Q: The target is a helix-turn-helix transcriptional regulator from Streptosporangiales: MRLLPHPATEDIELTEVLRALADPIRLKIVARLATVGEMTCGEATDHLGVHKSTASHHHRALREAGVVYTKQEGRLKYISLRRYDLDARFPGLLDSVITASGDHPADATSGPRPPDATSGDHQAVAASGERGRD

The starting nanobody, numbered sequentially along its chain, is: EVQLLESGGGEVQPGGSLRLSCAASGFTISTSDVSWYRQAPGKQREWVSVINSAGRIDYAESVKGRFTISRDNAKNTLYLQMSSLRAEDTAVYYCAKYEPLRGYYPTKYWGQGTLVTVKP

Co-folded model of the target and the binder:
């Protein structure tokens, strides 16, 4: 039961966070963690088809940049977002990244979606010319 | 105090279906991150599915397409509808409430589990 080394919140640098997020695999890890919370490192990448050594590299890059915590309990490593710290340091950054990456196949098709439901998810964009007026 | 109570486990044939329930007290399911986990004998506990406080849902690859997580906010109850069950789904199923702590160590609250056995 031990946190692996990570920067203190005040030492998290924007450029390091952006460098860590500038990777398609790491963006998908972050998006899954945003939905699930804490999970094992293996669970965080099980949908990505990557080798364990590649996955380990990505988890370390996220941890060293201050994007995630990694907690070791016995043989398992658990990973979770440093959401409170990142929101305090860079308001809105994490949410923007997650929103921009949210249309990936693993997320978009995970739920039962009524194909006839015209809630406007897919059709409302046509009506989105509503231009919220005030 | 946070409490979680699973029910609905039992024996089922391969290809069968079962619905698990998790009654929650001491917190509101609709505003929480709640999950199902399972643990087969001699194996580590593994994540199965989540519905988070924003209403987003995700599944482990091994159960995607066969299991459906849902909640009934009026009953403060989480469900797992399992179908197309296989022998490898045999496990004790736990519900969990995830509570991220500020900065460090997220806390999970666990139920006592309910056993699902898929007979060969």
């Amino acid at each position: 039961m031990r946190l692996l080394p990570h920067p203190a919140t005040e030492d998290i640098e924007l450029t390091e966070v952006l460098r860590a997020l500038a990777d398609p695999i790491r963006l998908k890890i972050v998006a899954r963690l945003a939905t699930v919370g804490e999970m094992t490192c293996g669970e965080a990448t099980d949908h990505l088809g990557v080798h364990k050594s590649t996955a380990s590299h990505h988890h370390r890059a996220l941890r060293e940049a201050g994007v995630v915590y990694t907690k070791q309990e016995g043989r398992l490593k658990y990973i979770s977002l440093r959401r409170y710290d990142l929101d305090a340091r860079f308001p809105g950054l994490l949410d923007s990244v997650i929103t921009a990456s949210g249309d990936h196949p693993a997320d978009a098709t995970s739920g039962p979606r009524p194909p006839d439901a015209t809630s406007g998810d897919h059709q409302a964009v046509a009506a989105s010319g509503e231009r919220g007026r005030d | 105090e946070v409490q979680l109570l699973e029910s609905g486990g039992g024996e089922v044939q391969p290809g069968g279906s079962l619905r698990l329930s998790c009654a929650a007290s001491g917190f509101t399911i609709s505003t929480s991150d709640v999950s199902w986990y399972r643990q087969a004998p001699g194996k580590q506990r593994e994540w199965v599915s989540v519905i988070n406080s924003a209403g987003r849902i995700d599944y482990a690859e091994s159960v995607k397409g066969r299991f459906t997580i849902s909640r009934d906010n009026a009953k403060n109850t989480l469900y797992l509808q399992m179908s197309s069950l296989r022998a490898e789904d045999t496990a004790v199923y736990y519900c969990a409430k995830y509570e991220p702590l500020r900065g460090y160590y997220p806390t999970k609250y666990w139920g006592q589990g309910t056993l699902v056995t898929v007979k060969p």

A: All structures and binding outcomes here are computed predictions, not measurements.

Q: What does D58H do in the binder's CDR2?

A: It scores far below the starting design. D58 forms a salt bridge with R32 on a target helix, whereas the candidate has no reliable pose. Mostly neutral histidine probably cannot replace that charge pairing.

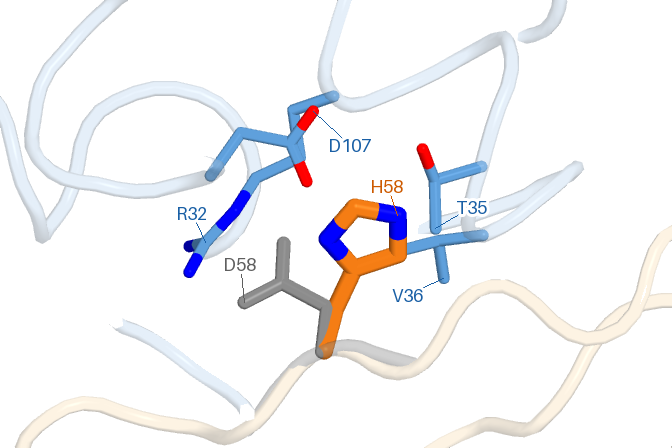
D58H overlaid on the earlier pose near target R32, with the old side chain gray, the new one orange and target residues blue. Only one of the repeated predictions is pictured each time, with dashes for its possible hydrogen bonds; the text counts only contacts that most of the models share.

Q: And V50F/I57H/Y104L, across CDR2 and CDR3?

A: Binding is predicted to weaken greatly. Originally, V50 rests against target V36, Y104 grazes target Y69 and I57 has no stable contact. The candidate cannot be placed confidently, and no single replacement can be blamed.

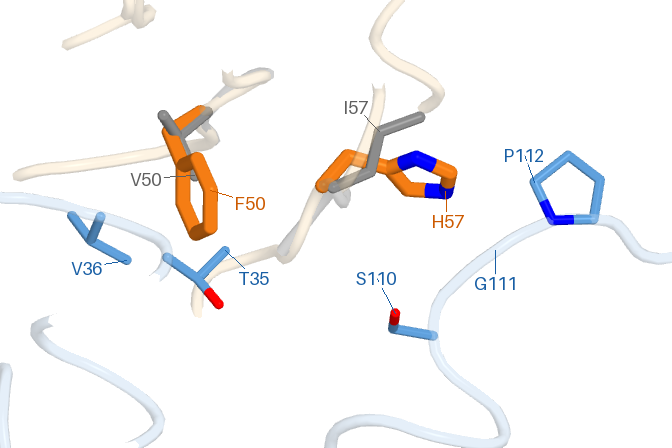
I57H and V50F overlaid on the earlier pose near target T35 and V36.

Q: How does R56I fare in CDR2?

A: It scores far below the start. R56 only brushes target T35, so the contacts do not explain why the pose becomes uncertain.

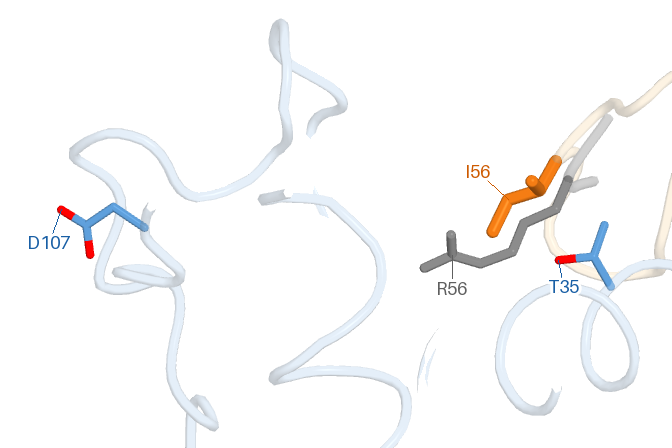
R56I with target T35 and D107.

Q: What about Y104G in CDR3?

A: It is predicted to strengthen binding and becomes the parent for further replacements. Both residues just graze target Y69, but the pose shifts. Binder Y98 and Y105 gain hydrogen bonds to target S80 and E38, respectively, while Y105 leaves target M1 and P106 leaves target E38. Removing the ring may let the loop resettle.

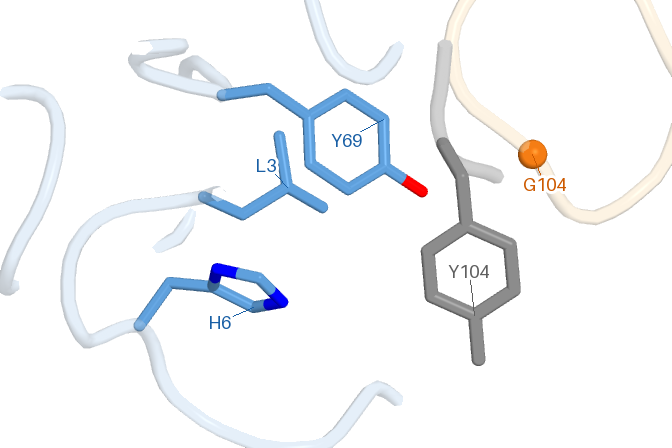
Y104G with target L3, H6 and Y69.

Q: And Y105V next door?

A: This candidate scores below the parent. Tyrosine lies against target L3, E38, Y69, K71 and S80, hydrogen-bonding to E38. Valine, shorter and without a hydroxyl, keeps only L3 and K71, and binder Y98 loses its bond to target S80.

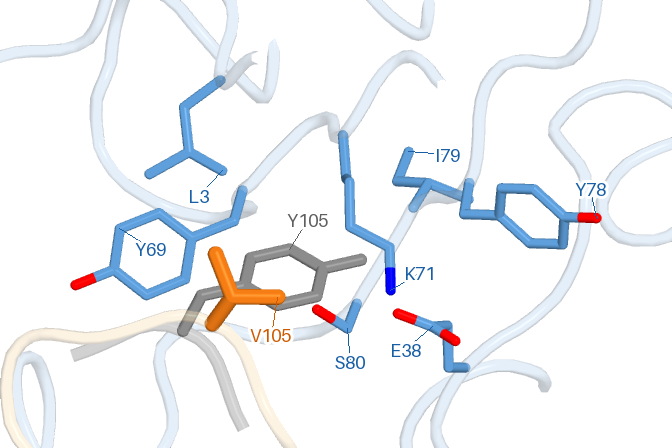
Y105V with target L3, E38, Y69, K71 and S80.

Q: What comes of V50F/A54Q/G104W?

A: It is predicted to diminish binding sharply, and no dependable pose emerges. In the parent, V50 meets target T35 and V36, A54 has no lasting contact and G104 skims target Y69. Either new ring might crowd the interface.

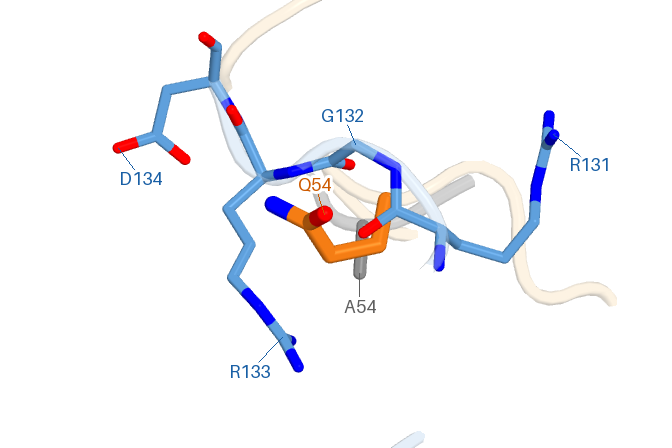
A54Q overlaid on the earlier pose near target R131 through D134.

Q: How about R56K/R102Y/G104E?

A: It scores above the parent and takes its place. In a shifted pose, K56 still brushes target T35, Y102 adds target A88 to the existing contact with helical Y84, and E104 makes a backbone hydrogen bond to target Y69. Their separate contributions are unresolved here.

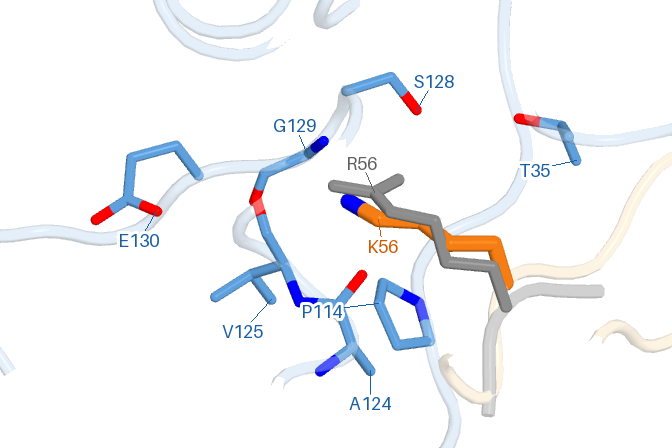
R56K with target residues including T35, P114 and E130.

Q: What does E104G alone do?

A: It is predicted to weaken binding, so the parent keeps its glutamate. The backbone bond to target Y69 survives, but binder Y98 loses contact with target E38, suggesting an indirect effect on the loop.

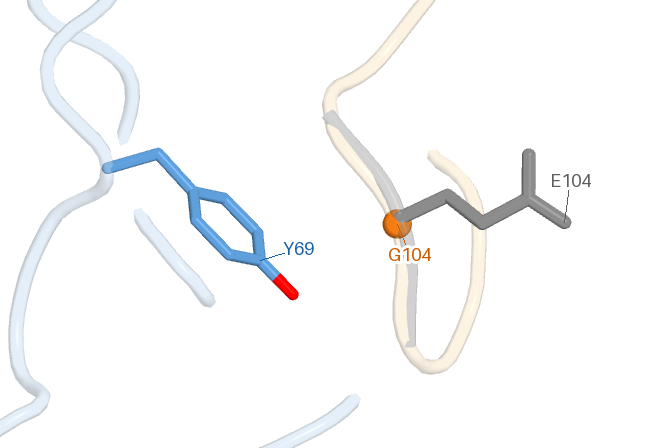
E104G with target Y69.

Q: And K56R/E104G/Y105P?

A: It scores about level with the parent, which stays. Positions 56 and 104 keep their contacts. P105 holds target L3, Y69 and K71 but gives up E38 and S80. Binder P106 picks up target E38, while hydrogen bonds to target S80 and D85 disappear. Gains and losses may cancel.

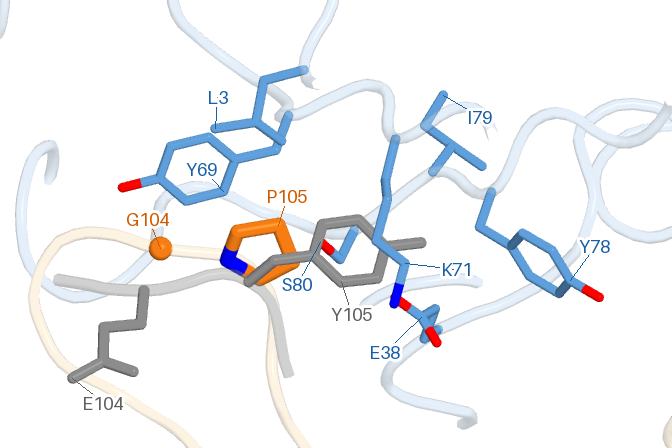
Y105P and E104G with target L3, E38, Y69 and K71.

Q: Where does N52D/K56I/P100Y land?

A: It scores far below the parent and has no trustworthy pose. In the parent, N52 hydrogen-bonds to the backbone of target T35, K56 lightly meets the same residue and P100 leans on target Y84. Aspartate lacks asparagine's donor group, and tyrosine removes proline's restraint on CDR3. Isoleucine at 56 also fares badly alone in the starting design, so any of the three could contribute.

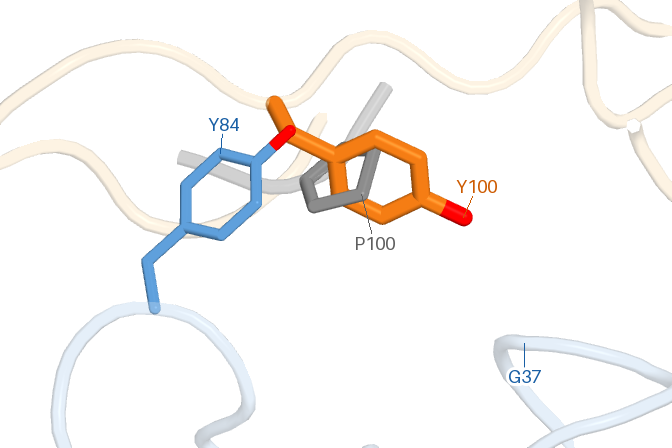
P100Y overlaid on the earlier pose near target G37 and Y84.

Q: What about Y98L/E104G/Y105P, all in CDR3?

A: This set is predicted to boost binding and becomes the parent. The pose shifts, but L98 still sits against the target loop at G37 and E38, without tyrosine's bond to S80. G104 keeps its backbone bond, P105 again covers target L3, Y69 and K71, and P106 gains target E38. Leucine may suit the proline-stiffened loop, but the K56R/E104G/Y105P candidate also differs at 56, so leucine's effect is not isolated.

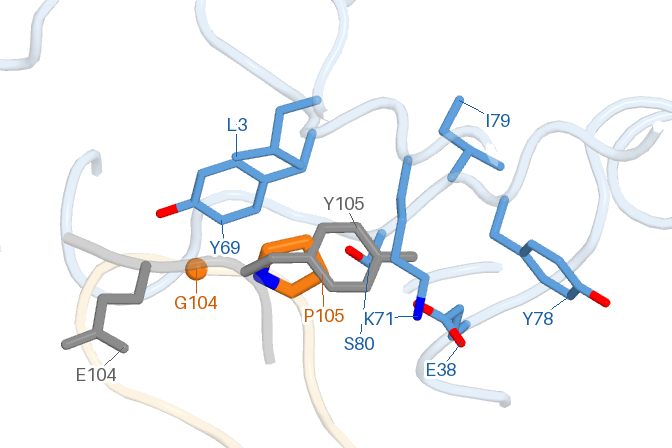
Y105P and E104G with target L3, E38, Y69, K71 and S80.

Q: Back in CDR2, what does D58W do?

A: It is predicted to weaken binding greatly. Tryptophan lies against target R32 and T35, but the salt bridge is gone. As the pose moves, binder W47 also loses its contact with R32, and binder Y59 its backbone hydrogen bond there. The aspartate probably holds this target arginine where other binder residues can reach it.

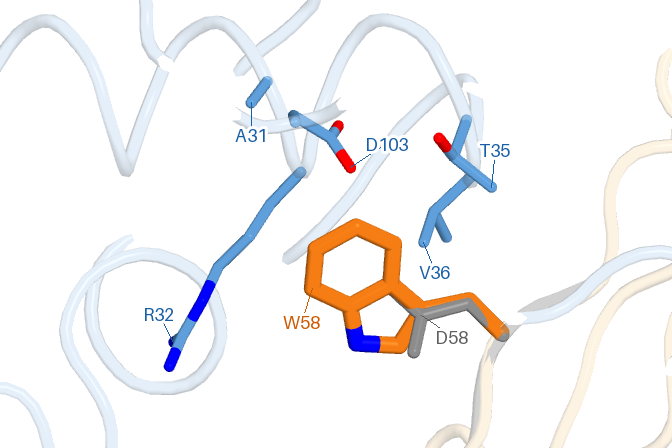
D58W with the old binder overlaid on the new pose, near target R32, T35 and V36.

Q: And G104M?

A: Predicted binding is essentially unchanged, and the parent keeps glycine. Both residues hydrogen-bond to Y69 on a target strand through the backbone. The methionine side chain adds no contact, which may be why it makes little difference.

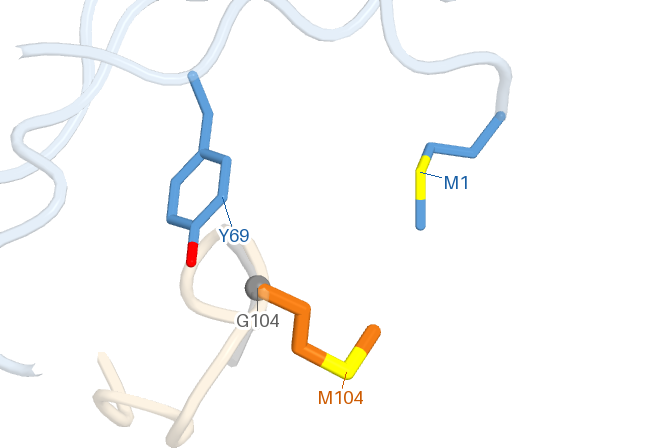
G104M with target M1 and Y69.

Q: How does D58F compare with the parent?

A: It scores far below. Phenylalanine touches target R32, T35 and V36 but has no charge to pair with the arginine. In the altered pose, binder W47 and Y59 again lose their hold on R32, and binder N52 loses its bond to the backbone of target T35. Broader contact with this helix apparently cannot make up for the salt bridge.

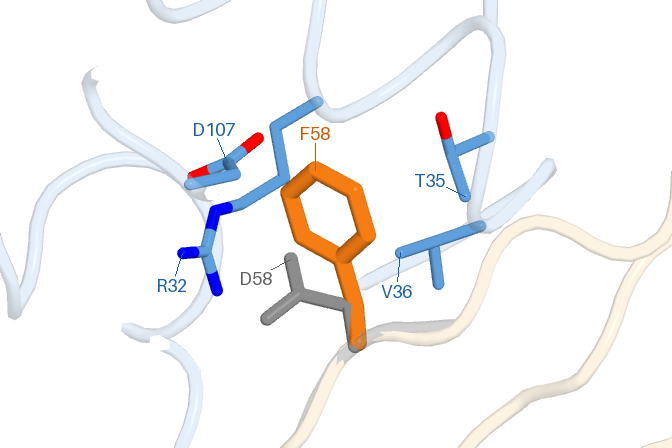
D58F with the old binder overlaid on the new pose, near target R32, T35 and V36.

Q: What happens with the neighboring Y59T?

A: The candidate scores on a par with the parent and is not carried forward. Threonine preserves the backbone hydrogen bond to target R32, and binder D58 gains a contact with target V36. The tyrosine ring seems dispensable, probably because that bond does not need it.

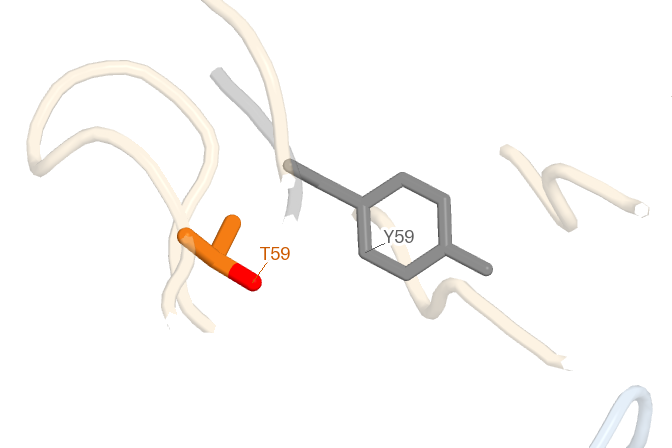
Y59T, with no target residue near enough to be drawn.

Q: What is the effect of Y102R/G104I/K108F?

A: Binding is predicted to diminish steeply. R102 still meets target Y84, and I104 retains the backbone bond to target Y69. F108, however, merely rests against target E38 where lysine forms a salt bridge, and binder P106 loses E38 too. A new salt bridge between binder E61 and target R32 does not rescue the candidate. The lost charge pair at 108 is a plausible cause, though three replacements come together.

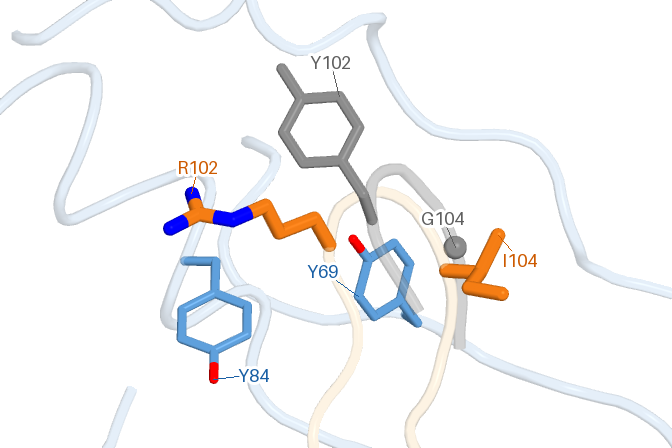
Y102R and G104I with target Y69 and Y84.

Q: And Y102R/P105V/P106G?

A: It scores below the parent. R102 stays on target Y84, but V105 trades target L3, Y69 and K71 for a glancing touch on M1, and G106 lets go of target E38 and S80. The pose shifts, with binder L98 leaving target G37, P100 leaving target Y84 and G104 losing its bond to target Y69. The two prolines may help shape the whole loop, although no replacement is tested alone here.

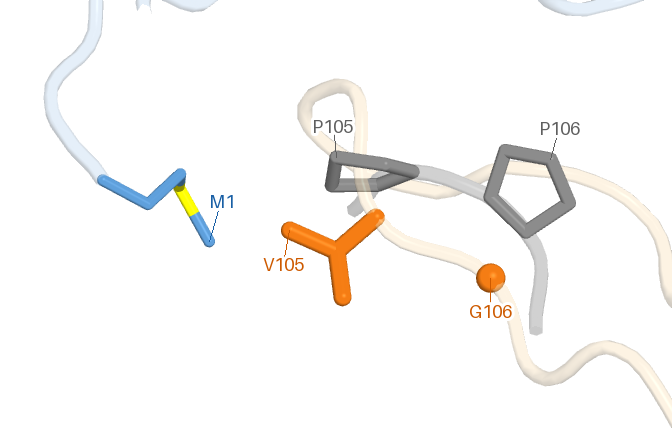
P105V and P106G with the old binder overlaid on the new pose, near target M1.

Q: Which design is best overall?

A: The parent formed by Y98L/E104G/Y105P scores far above the start and has a confidently predicted interface. Relative to the start, it carries R56K/Y98L/R102Y/Y104G/Y105P, giving: EVQLLESGGGEVQPGGSLRLSCAASGFTISTSDVSWYRQAPGKQREWVSVINSAGKIDYAESVKGRFTISRDNAKNTLYLQMSSLRAEDTAVYYCAKLEPLYGGPPTKYWGQGTLVTVKP

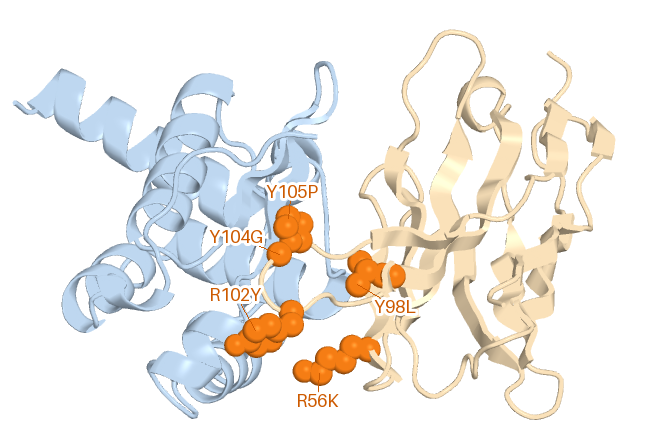
The final complex, with the target pale blue, the binder pale orange and side chains that differ from the start as orange spheres.

Q: So what does this target want from a binder?

A: The predictions favor an aspartate at binder position 58, paired with target R32. Around it, the best design keeps hydrophobic W47 and compact V50 against target V36, and N52 bonded to the backbone of target T35. A second charge pair, binder K108 with target E38, also appears worth keeping, though it is only ever replaced alongside other residues.

In CDR3, the favored combination puts leucine at 98 against target G37 and E38, proline at 100 and tyrosine at 102 against target Y84, and prolines at 105 and 106 across target L3, E38, Y69, K71 and S80. Positions with backbone bonds allow more freedom: 59 accepts threonine, and 104 takes glycine or methionine in the final loop, although glutamate scores above glycine when binder Y98 and Y105 are present.

The predictions argue against histidine, tryptophan or phenylalanine at 58, isoleucine in place of the basic residue at 56, and valine at 105. Phenylalanine at 50 is suspect too, though it appears only in combinations.